# Substitutions in a minibinder against Rufibacter nicotinamide-nucleotide amidase

Target, nicotinamide-nucleotide amidase from Rufibacter, possibly one domain of it: MKTEDISQLIFKLKDKGLTVAFAESCTAGSLAAAISEATGTTDVFLGSMVTYSAHAKNKVLGVKNESLKLYSAESQQVTNEMVLGLHKLLHADVCVAVTGLYGAGGSENPEKPVGTVFVSIFFKEKVEEYRVIFKGDARKMREQTIDFIFSKLEETAERHFQHA

Starting minibinder, 67 residues: QYKVYSSTIELTPEMIAAYNILMYLGDDDIDDDDDDDDEAARRRRLYREALRILRRAFSESPWREER

Predicted complex (target, then binder):
Amino acid sequence: MKTEDISQLIFKLKDKGLTVAFAESCTAGSLAAAISEATGTTDVFLGSMVTYSAHAKNKVLGVKNESLKLYSAESQQVTNEMVLGLHKLLHADVCVAVTGLYGAGGSENPEKPVGTVFVSIFFKEKVEEYRVIFKGDARKMREQTIDFIFSKLEETAERHFQHA
Amino acid sequence: QYKVYSSTIELTPEMIAAYNILMYLGDDDIDDDDDDDDEAARRRRLYREALRILRRAFSESPWREER
Repeated sequence: MKTEDISQLIFKLKDKGLTVAFAESCTAGSLAAAISEATGTTDVFLGSMVTYSAHAKNKVLGVKNESLKLYSAESQQVTNEMVLGLHKLLHADVCVAVTGLYGAGGSENPEKPVGTVFVSIFFKEKVEEYRVIFKGDARKMREQTIDFIFSKLEETAERHFQHA
Repeated sequence: QYKVYSSTIELTPEMIAAYNILMYLGDDDIDDDDDDDDEAARRRRLYREALRILRRAFSESPWREER
């Protein structure tokens, strides 16, 4: 998604009086960087919490240590807890959390191979869960993750515009 | 092209209450194996029940394939 497309998403959110925030792990701040290049962000983008380690997820976003042990940090369950913690912390209207596996040596298994990404989007007391497997090296997986998230944000904004 | 699996969780009043309990009690207030205080034991039971409610709600959402 080009910066111009992100700027159009920002204008749609602003027109509806909606704010957005991120809780990042595998993207390591790249969501914040991408949205910060768009225009009109001042009244829309609240910020991003880069909780890269399990410790940071627990201390910053309140992800439970039992959940991290039971499901691993790269899981839908932990990503859901991240998005709820983000919402409680920043009160953004739309909150996005992301975890995933860009390389080997982590929690991968046959059902969660390298390239697996988990996304949770909070809006209006609903959590939309997404699971996807991207291809390529870590850089390409991160680029695909960023594009995917902004595409889903655009879908969330469109649903609100049509049904709100 | 990649396959997307998605699900929707509607946060019920019970789930929201359970989440608020978990955040109020915090991990630092929970003691695993020292139960010399009835109040501490009660807080541990409350914490674990709240966690169970939230996790069950997450596990019961139906998954669908998107394009």

Every structure and outcome here reflects a prediction of the interface rather than a laboratory measurement.

The binder lays a strand alongside the target strand that carries Val127, Glu129 and Arg131, pairing with it through backbone hydrogen bonds. Its helices cover a neighboring helical surface that includes target Asn58, Lys64, Glu66, Leu84 and Lys88. Each candidate is made from, and compared with, the best design so far, called the working design.

## 1. Leucine 11 to arginine

Binder Leu11, in the loop just after the strand, rests against target Phe122, Glu125 and Val127 and shares a backbone hydrogen bond with Glu125. With arginine here, computed binding goes down sharply.

Arg11 keeps the backbone bond and adds a salt bridge to Glu125, but loses Val127. The charge pair probably cannot repay the loss of hydrophobic packing.

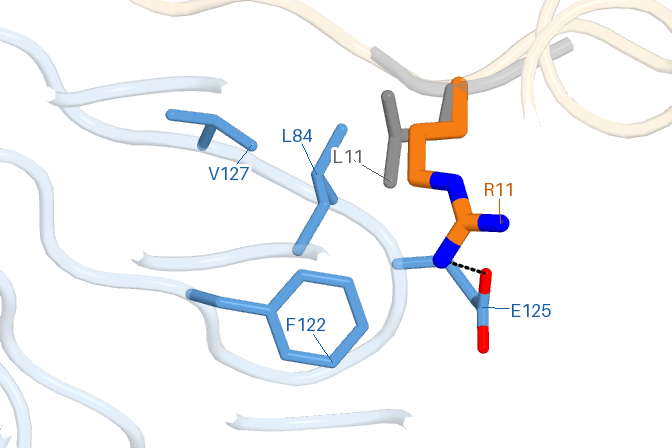
Leucine 11 to arginine near target Leu84, Phe122, Glu125 and Val127, with the old side chain gray, the new one orange and target residues blue. Throughout, dashed lines are the polar contacts of just the one model drawn; the text counts only contacts that most of the models share.

## 2. Leucine 11 to histidine

This candidate replaces the same leucine, seated on target Phe122, Glu125 and Val127, with a polar ring. It is a far poorer predicted binder.

His11 cannot be placed reliably, so there are no contacts to interpret. A poor match between imidazole and this largely nonpolar spot is one possibility.

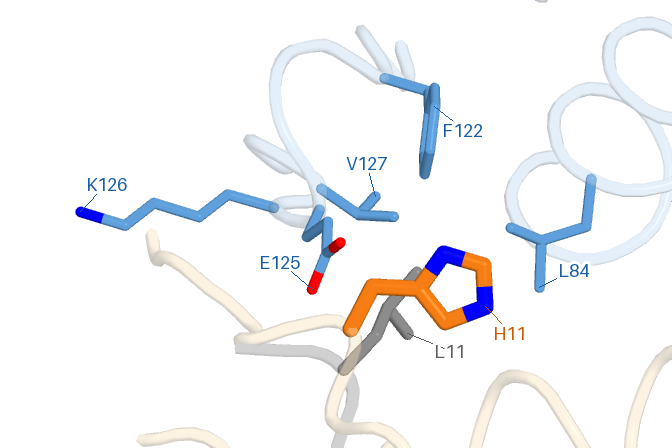
Leucine 11 to histidine, with target Leu84, Phe122, Glu125, Lys126 and Val127.

## 3. Glutamate 39 to aspartate

Glu39 lies in the binder's third helix and has no steady contact with the target. Shortening it leaves computed binding about the same.

Asp39 also stays clear of the target and keeps the charge, which likely explains the indifference. The starting sequence remains the working design.

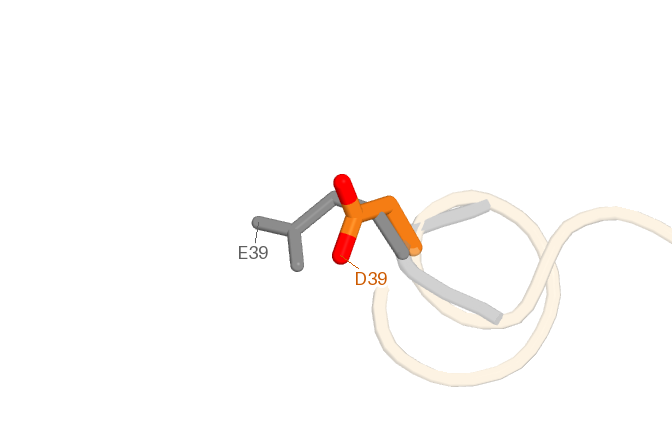
Glutamate 39 to aspartate, with no target residue near enough to draw.

## 4. Leucine 54 to valine

Further along the third helix, binder Leu54 only grazes target Leu84. Valine makes a better predicted binder, and the substitution is carried forward.

Val54 has no steady target contact of its own. Elsewhere, binder Phe58 gains packing against target Leu84, and binder Thr8 and Ile9 against target Lys126 and Val127, while binder Tyr19 leaves target Lys88. The smaller side chain may help indirectly, letting its neighbors settle onto the target.

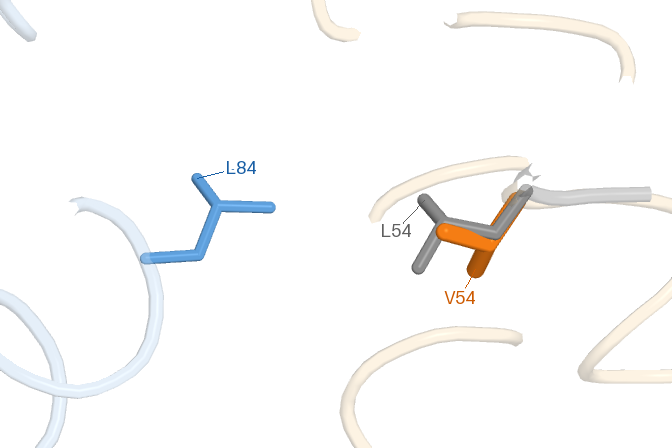
Leucine 54 to valine beside target Leu84.

## 5. Leucine 51 to methionine

One helical turn earlier, binder Leu51 leans on target Glu66. Computed binding goes up with methionine, so the working design now carries Met51 and Val54.

Met51 lies against target Lys64 instead. Its flexible, unbranched side chain may suit the hydrocarbon stem of lysine better than leucine suits the glutamate.

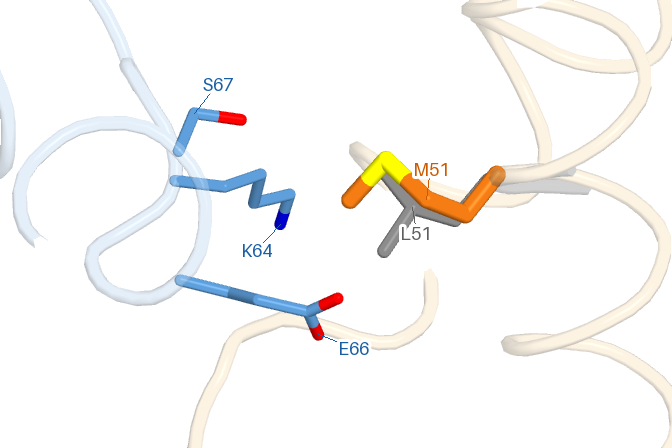
Leucine 51 to methionine, with target Lys64, Glu66 and Ser67.

## 6. Isoleucine 9 to glutamate

In the binder strand, Ile9 pairs its backbone with target Val127 and packs against Val127 and Glu129. The glutamate candidate is a much poorer predicted binder.

The pose shifts: Glu9 loses the backbone bond and only brushes Glu129, and binder Ser7 loses a hydrogen bond and packing to that residue. Binder Leu11 now pairs with Val127, suggesting a slipped strand. Replacing a strand-favoring hydrophobe with an acid next to another acid is the likely cause.

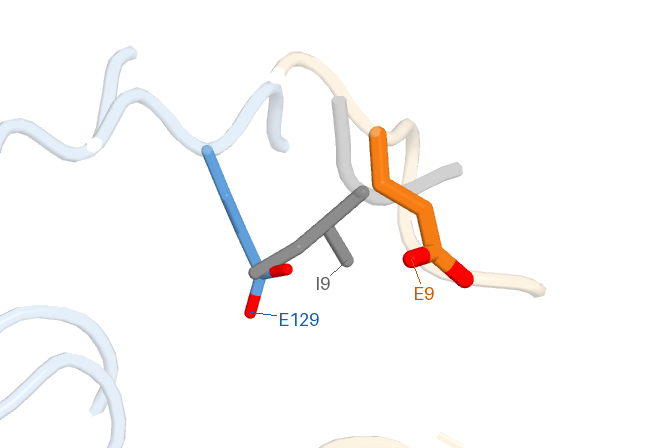
Isoleucine 9 to glutamate near target Glu129, with the old binder laid onto the new pose.

## 7. Glutamate 10 to threonine

The next strand residue, binder Glu10, lies along target Lys126 and forms a salt bridge with it. Computed binding holds steady with threonine, and the working design keeps Glu10.

Thr10 makes only glancing contact with target Glu125 and Lys126. The salt bridge seems to contribute little, as is common where water competes for the charges.

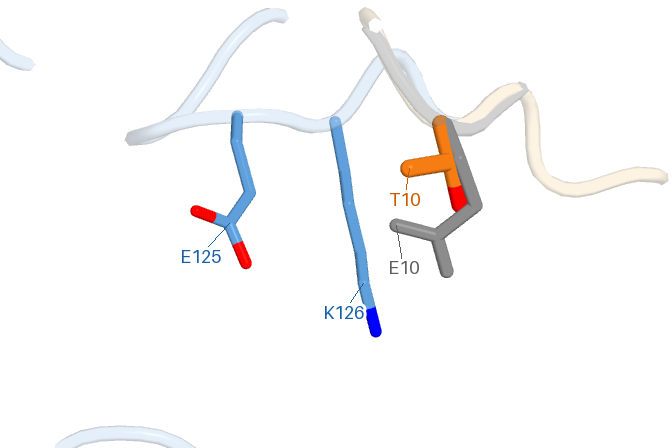
Glutamate 10 to threonine, with target Glu125 and Lys126.

## 8. Leucine 11 to isoleucine

In the working design, Leu11 touches target Phe122, Glu125, Lys126 and Val127. Exchanging it for its isomer sends computed binding down.

Ile11 retains the backbone bond and the other partners but no longer reaches Phe122. Branching closer to the backbone probably costs that reach, so shape appears to matter as well as hydrophobicity.

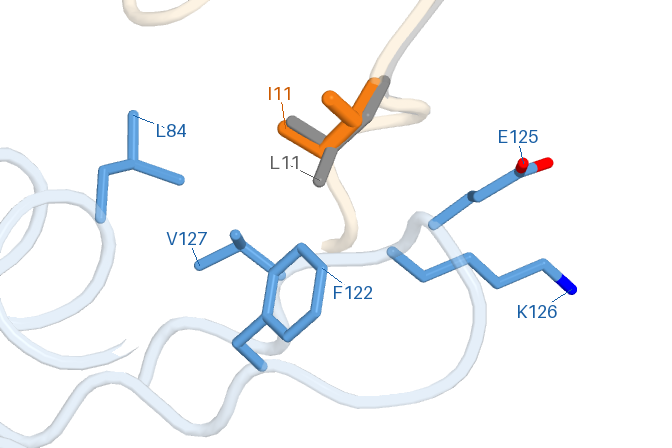
Leucine 11 to isoleucine among target Leu84, Phe122, Glu125, Lys126 and Val127.

## 9. Serine 7 to histidine

Midway along the strand, binder Ser7 engages target Glu129 through backbone pairing, a further hydrogen bond and close packing. Histidine gives a poorer predicted binder.

His7 preserves both kinds of hydrogen bond but loses the packing. The ring may be too bulky to sit as snugly as serine.

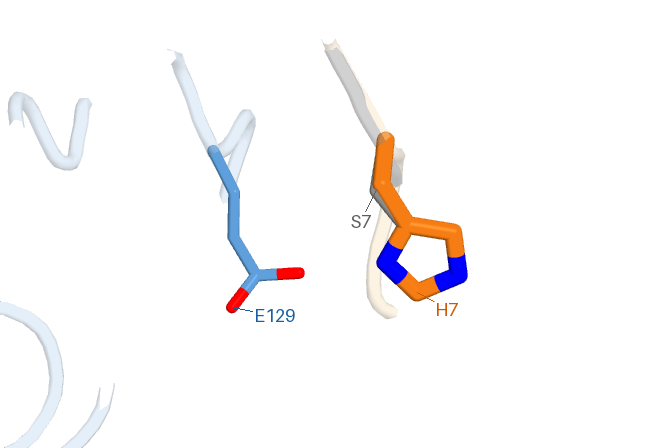
Serine 7 to histidine beside target Glu129.

## 10. Leucine 22 to tyrosine

Leu22, in the binder's first helix, hydrogen bonds to target Lys64 through its backbone. Computed binding falls steeply with tyrosine.

The bond survives, and the changes appear elsewhere. Binder Ile16, Asn20 and Met23 gain contacts, while binder Leu11 loses its packing against target Phe122, Glu125 and Lys126. The larger ring plausibly repositions the helix and unseats Leu11.

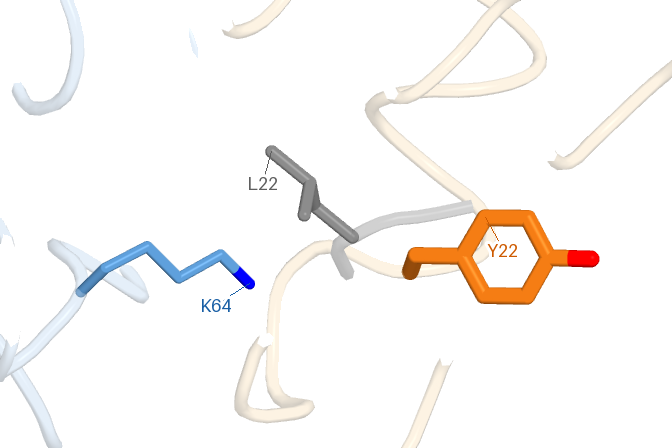
Leucine 22 to tyrosine near target Lys64.

## 11. Tyrosine 19 to valine

In the same helix, binder Tyr19 covers target Leu84 and hydrogen bonds to the backbone of target Gly85. This substitution yields a poorer predicted binder.

Val19 still touches Leu84 but has no hydroxyl for the hydrogen bond, and binder Ile9 and Leu11 each lose some packing. Valine is probably too short to do the tyrosine's job.

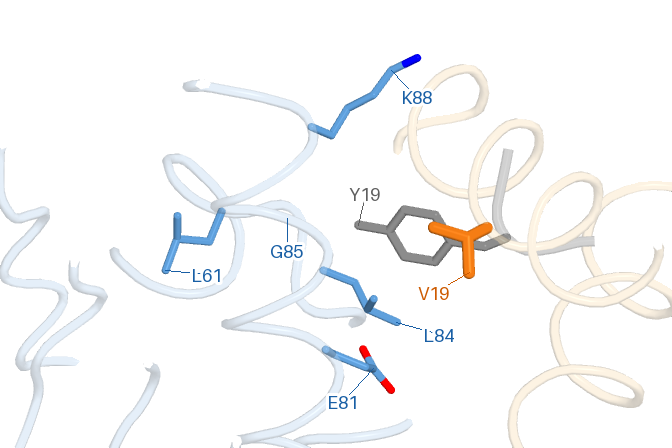
Tyrosine 19 to valine, with target Leu61, Glu81, Leu84, Gly85 and Lys88.

## 12. Asparagine 20 to tryptophan

Binder Asn20, also in the first helix, just skims target Lys88. Computed binding goes down when it becomes tryptophan.

Trp20 finds no steady partner on the target. The contacts do not explain the decline.

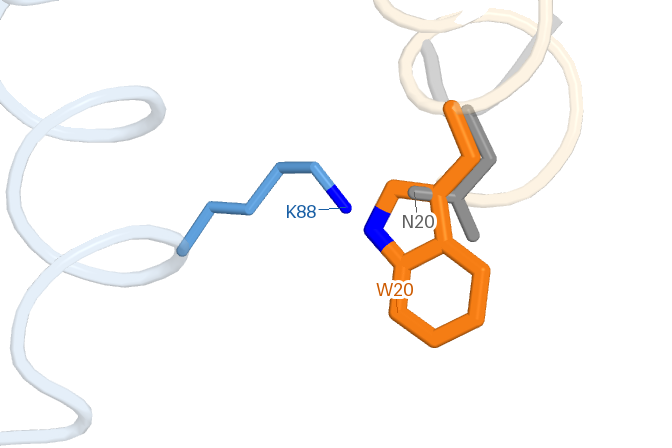
Asparagine 20 to tryptophan near target Lys88.

## 13. Tyrosine 2 to glutamate

In the binder's N-terminal loop, Tyr2 rests on target Val132 and Phe134. The candidate is about as good a predicted binder as the working design and is not adopted.

Glu2 touches the same two residues, suggesting that this peripheral contact does not need an aromatic ring.

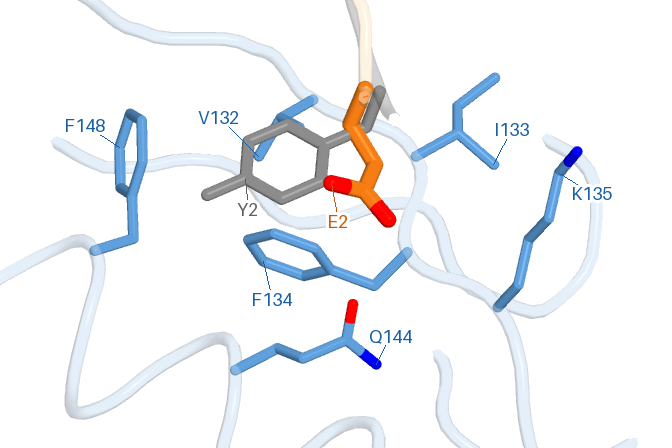
Tyrosine 2 to glutamate, with target residues including Val132, Ile133, Phe134 and Phe148.

## 14. Valine 4 to phenylalanine

Binder Val4, just before the strand, contacts target Phe148. Enlarging it to phenylalanine leaves computed binding essentially unchanged, and Val4 stays.

Phe4 spreads across target Tyr130, Val132, Phe148 and Lys152. Meanwhile binder Glu66 loses both its salt bridge to Lys152 and an unfavorable approach to target Glu155. These changes may cancel, or this end of the interface may count for little.

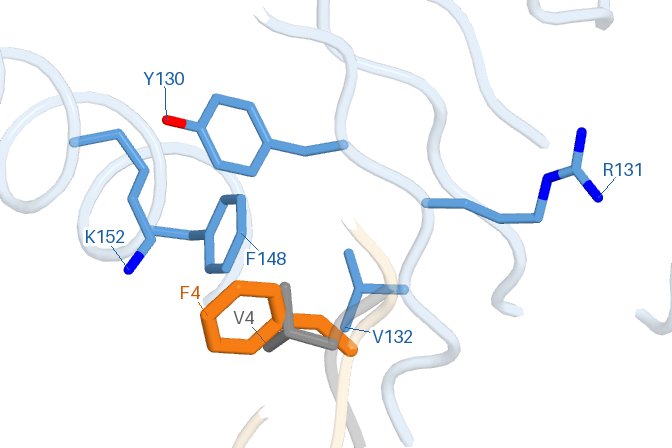
Valine 4 to phenylalanine among target Tyr130, Arg131, Val132, Phe148 and Lys152.

## 15. Leucine 11 to phenylalanine

Here an aromatic ring replaces the binder leucine that meets target Phe122, Glu125, Lys126 and Val127. The result is a far poorer predicted binder.

Phe11 keeps most of those contacts, trading Lys126 for target Leu84, while binder Met23 loses target Gly62. The ring may crowd the site and nudge the first helix, though the contacts alone do not account for so large a drop.

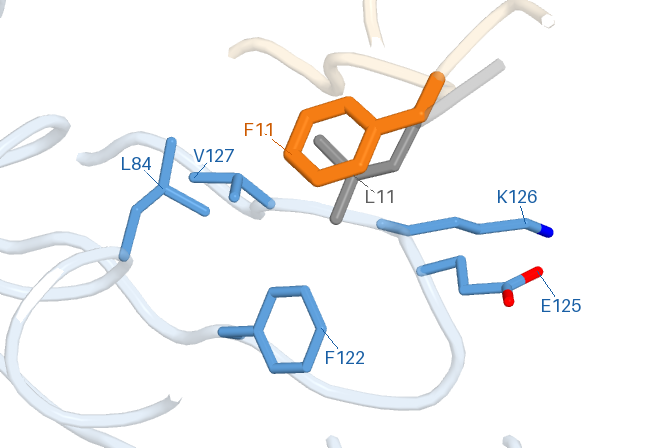
Leucine 11 to phenylalanine, with target Leu84, Phe122, Glu125, Lys126 and Val127.

## 16. Glutamate 10 to alanine

This substitution trims binder Glu10, the salt bridge partner of target Lys126, to a methyl group. Computed binding hardly moves, and the working design is unchanged.

Ala10 merely grazes target Glu125. Together with threonine, it suggests that the glutamate side chain is dispensable.

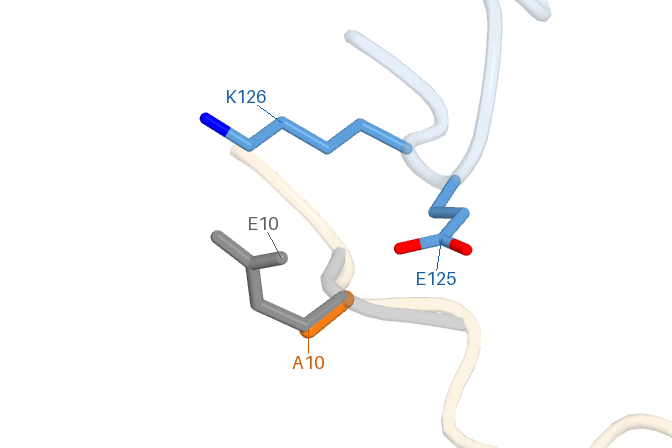
Glutamate 10 to alanine near target Glu125 and Lys126.

## 17. Aspartate 27 to histidine

Asp27, in the binder's second helix, hydrogen bonds to target Asn58 and to both the side chain and backbone of Asn65, while nestling against Lys64 and Asn65. With histidine, computed binding goes far down.

His27 retains only a faint contact with Lys64, and binder Arg55 loses its hydrogen bond to target Ser67. A compact carboxylate can accept several hydrogen bonds at once, an arrangement the ring apparently cannot reproduce.

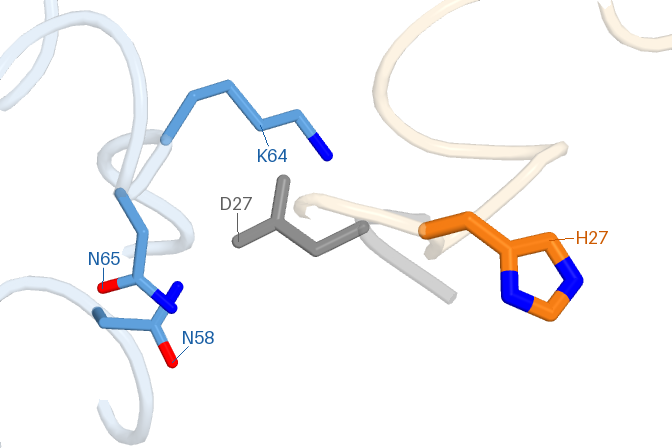
Aspartate 27 to histidine, with target Asn58, Lys64 and Asn65.

## 18. Tyrosine 19 to arginine

A long cationic side chain takes the place of binder Tyr19, which contacts target Leu84 and the Gly85 backbone. This candidate is a much poorer predicted binder.

Arg19 hydrogen bonds to the Leu84 backbone and lies against Leu84 and target Lys88. Binder Ile9 loses packing with target Val127, and binder Arg55 its bond to target Ser67. Losing the ring and placing positive charge beside Lys88 may together explain a larger drop than with valine.

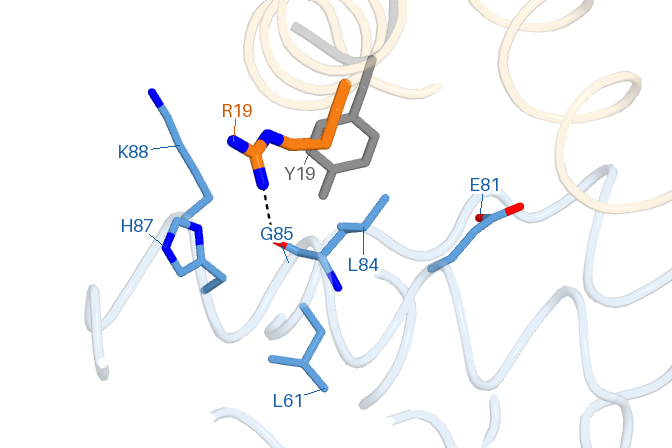
Tyrosine 19 to arginine, with target residues including Leu84, Gly85, His87 and Lys88.

## 19. Serine 7 to isoleucine

Binder Ser7, hydrogen bonded and packed to target Glu129, becomes a branched hydrophobe. Computed binding goes down.

Ile7 keeps only the backbone pairing, and binder Ile9 and Leu11 lose some packing. Since histidine also fares worse despite keeping the extra hydrogen bond, small size probably matters here, perhaps along with polarity.

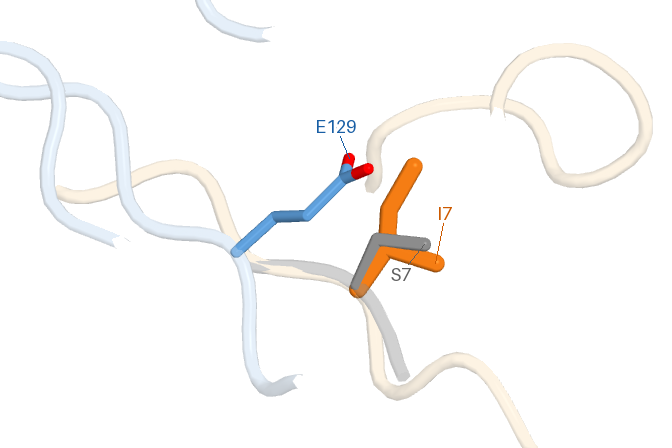
Serine 7 to isoleucine beside target Glu129.

## The final design and what the target wants

The best design combines leucine 54 to valine with leucine 51 to methionine, and is a better predicted binder than the start, with a confidently modelled interface.

Final sequence: QYKVYSSTIELTPEMIAAYNILMYLGDDDIDDDDDDDDEAARRRRLYREAMRIVRRAFSESPWREER

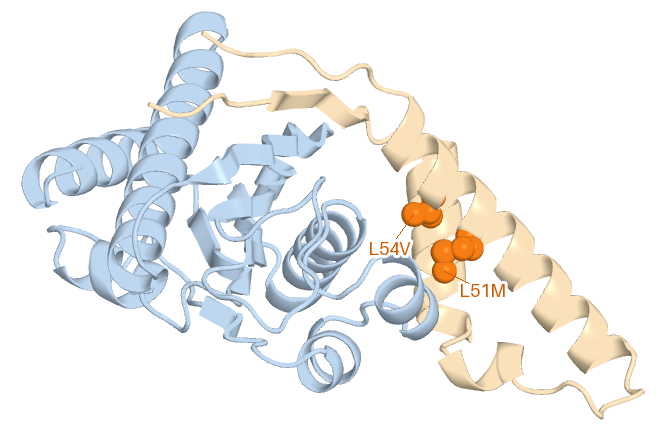
The final complex, with the target pale blue, the binder pale orange and the substituted side chains Met51 and Val54 as orange spheres.

The predictions favor a binder strand held in register along target Val127, Glu129 and Arg131. On the binder, they prefer a small polar serine at 7, a hydrophobic isoleucine at 9, and leucine at 11, which reaches both target Phe122 and Val127 and outperforms every replacement tried.

On the helical surface, they favor binder Tyr19 for packing against target Leu84 with a hydrogen bond to the nearby backbone, and binder Asp27 for its network with target Asn58 and Asn65. The gains in computed binding come from modest changes in the third helix: a flexible Met51 against target Lys64, and a smaller Val54 that appears to let binder Phe58 reach target Leu84.

Binder positions 2, 4, 10 and 39 tolerate the substitutions tried, without benefit. The predictions argue against an acid at 9, arginine at 11 or 19, a short side chain at 19, added bulk at 7, and the rings tried at 11, 20, 22 and 27. An extra salt bridge or broader contact is no guarantee of better computed binding.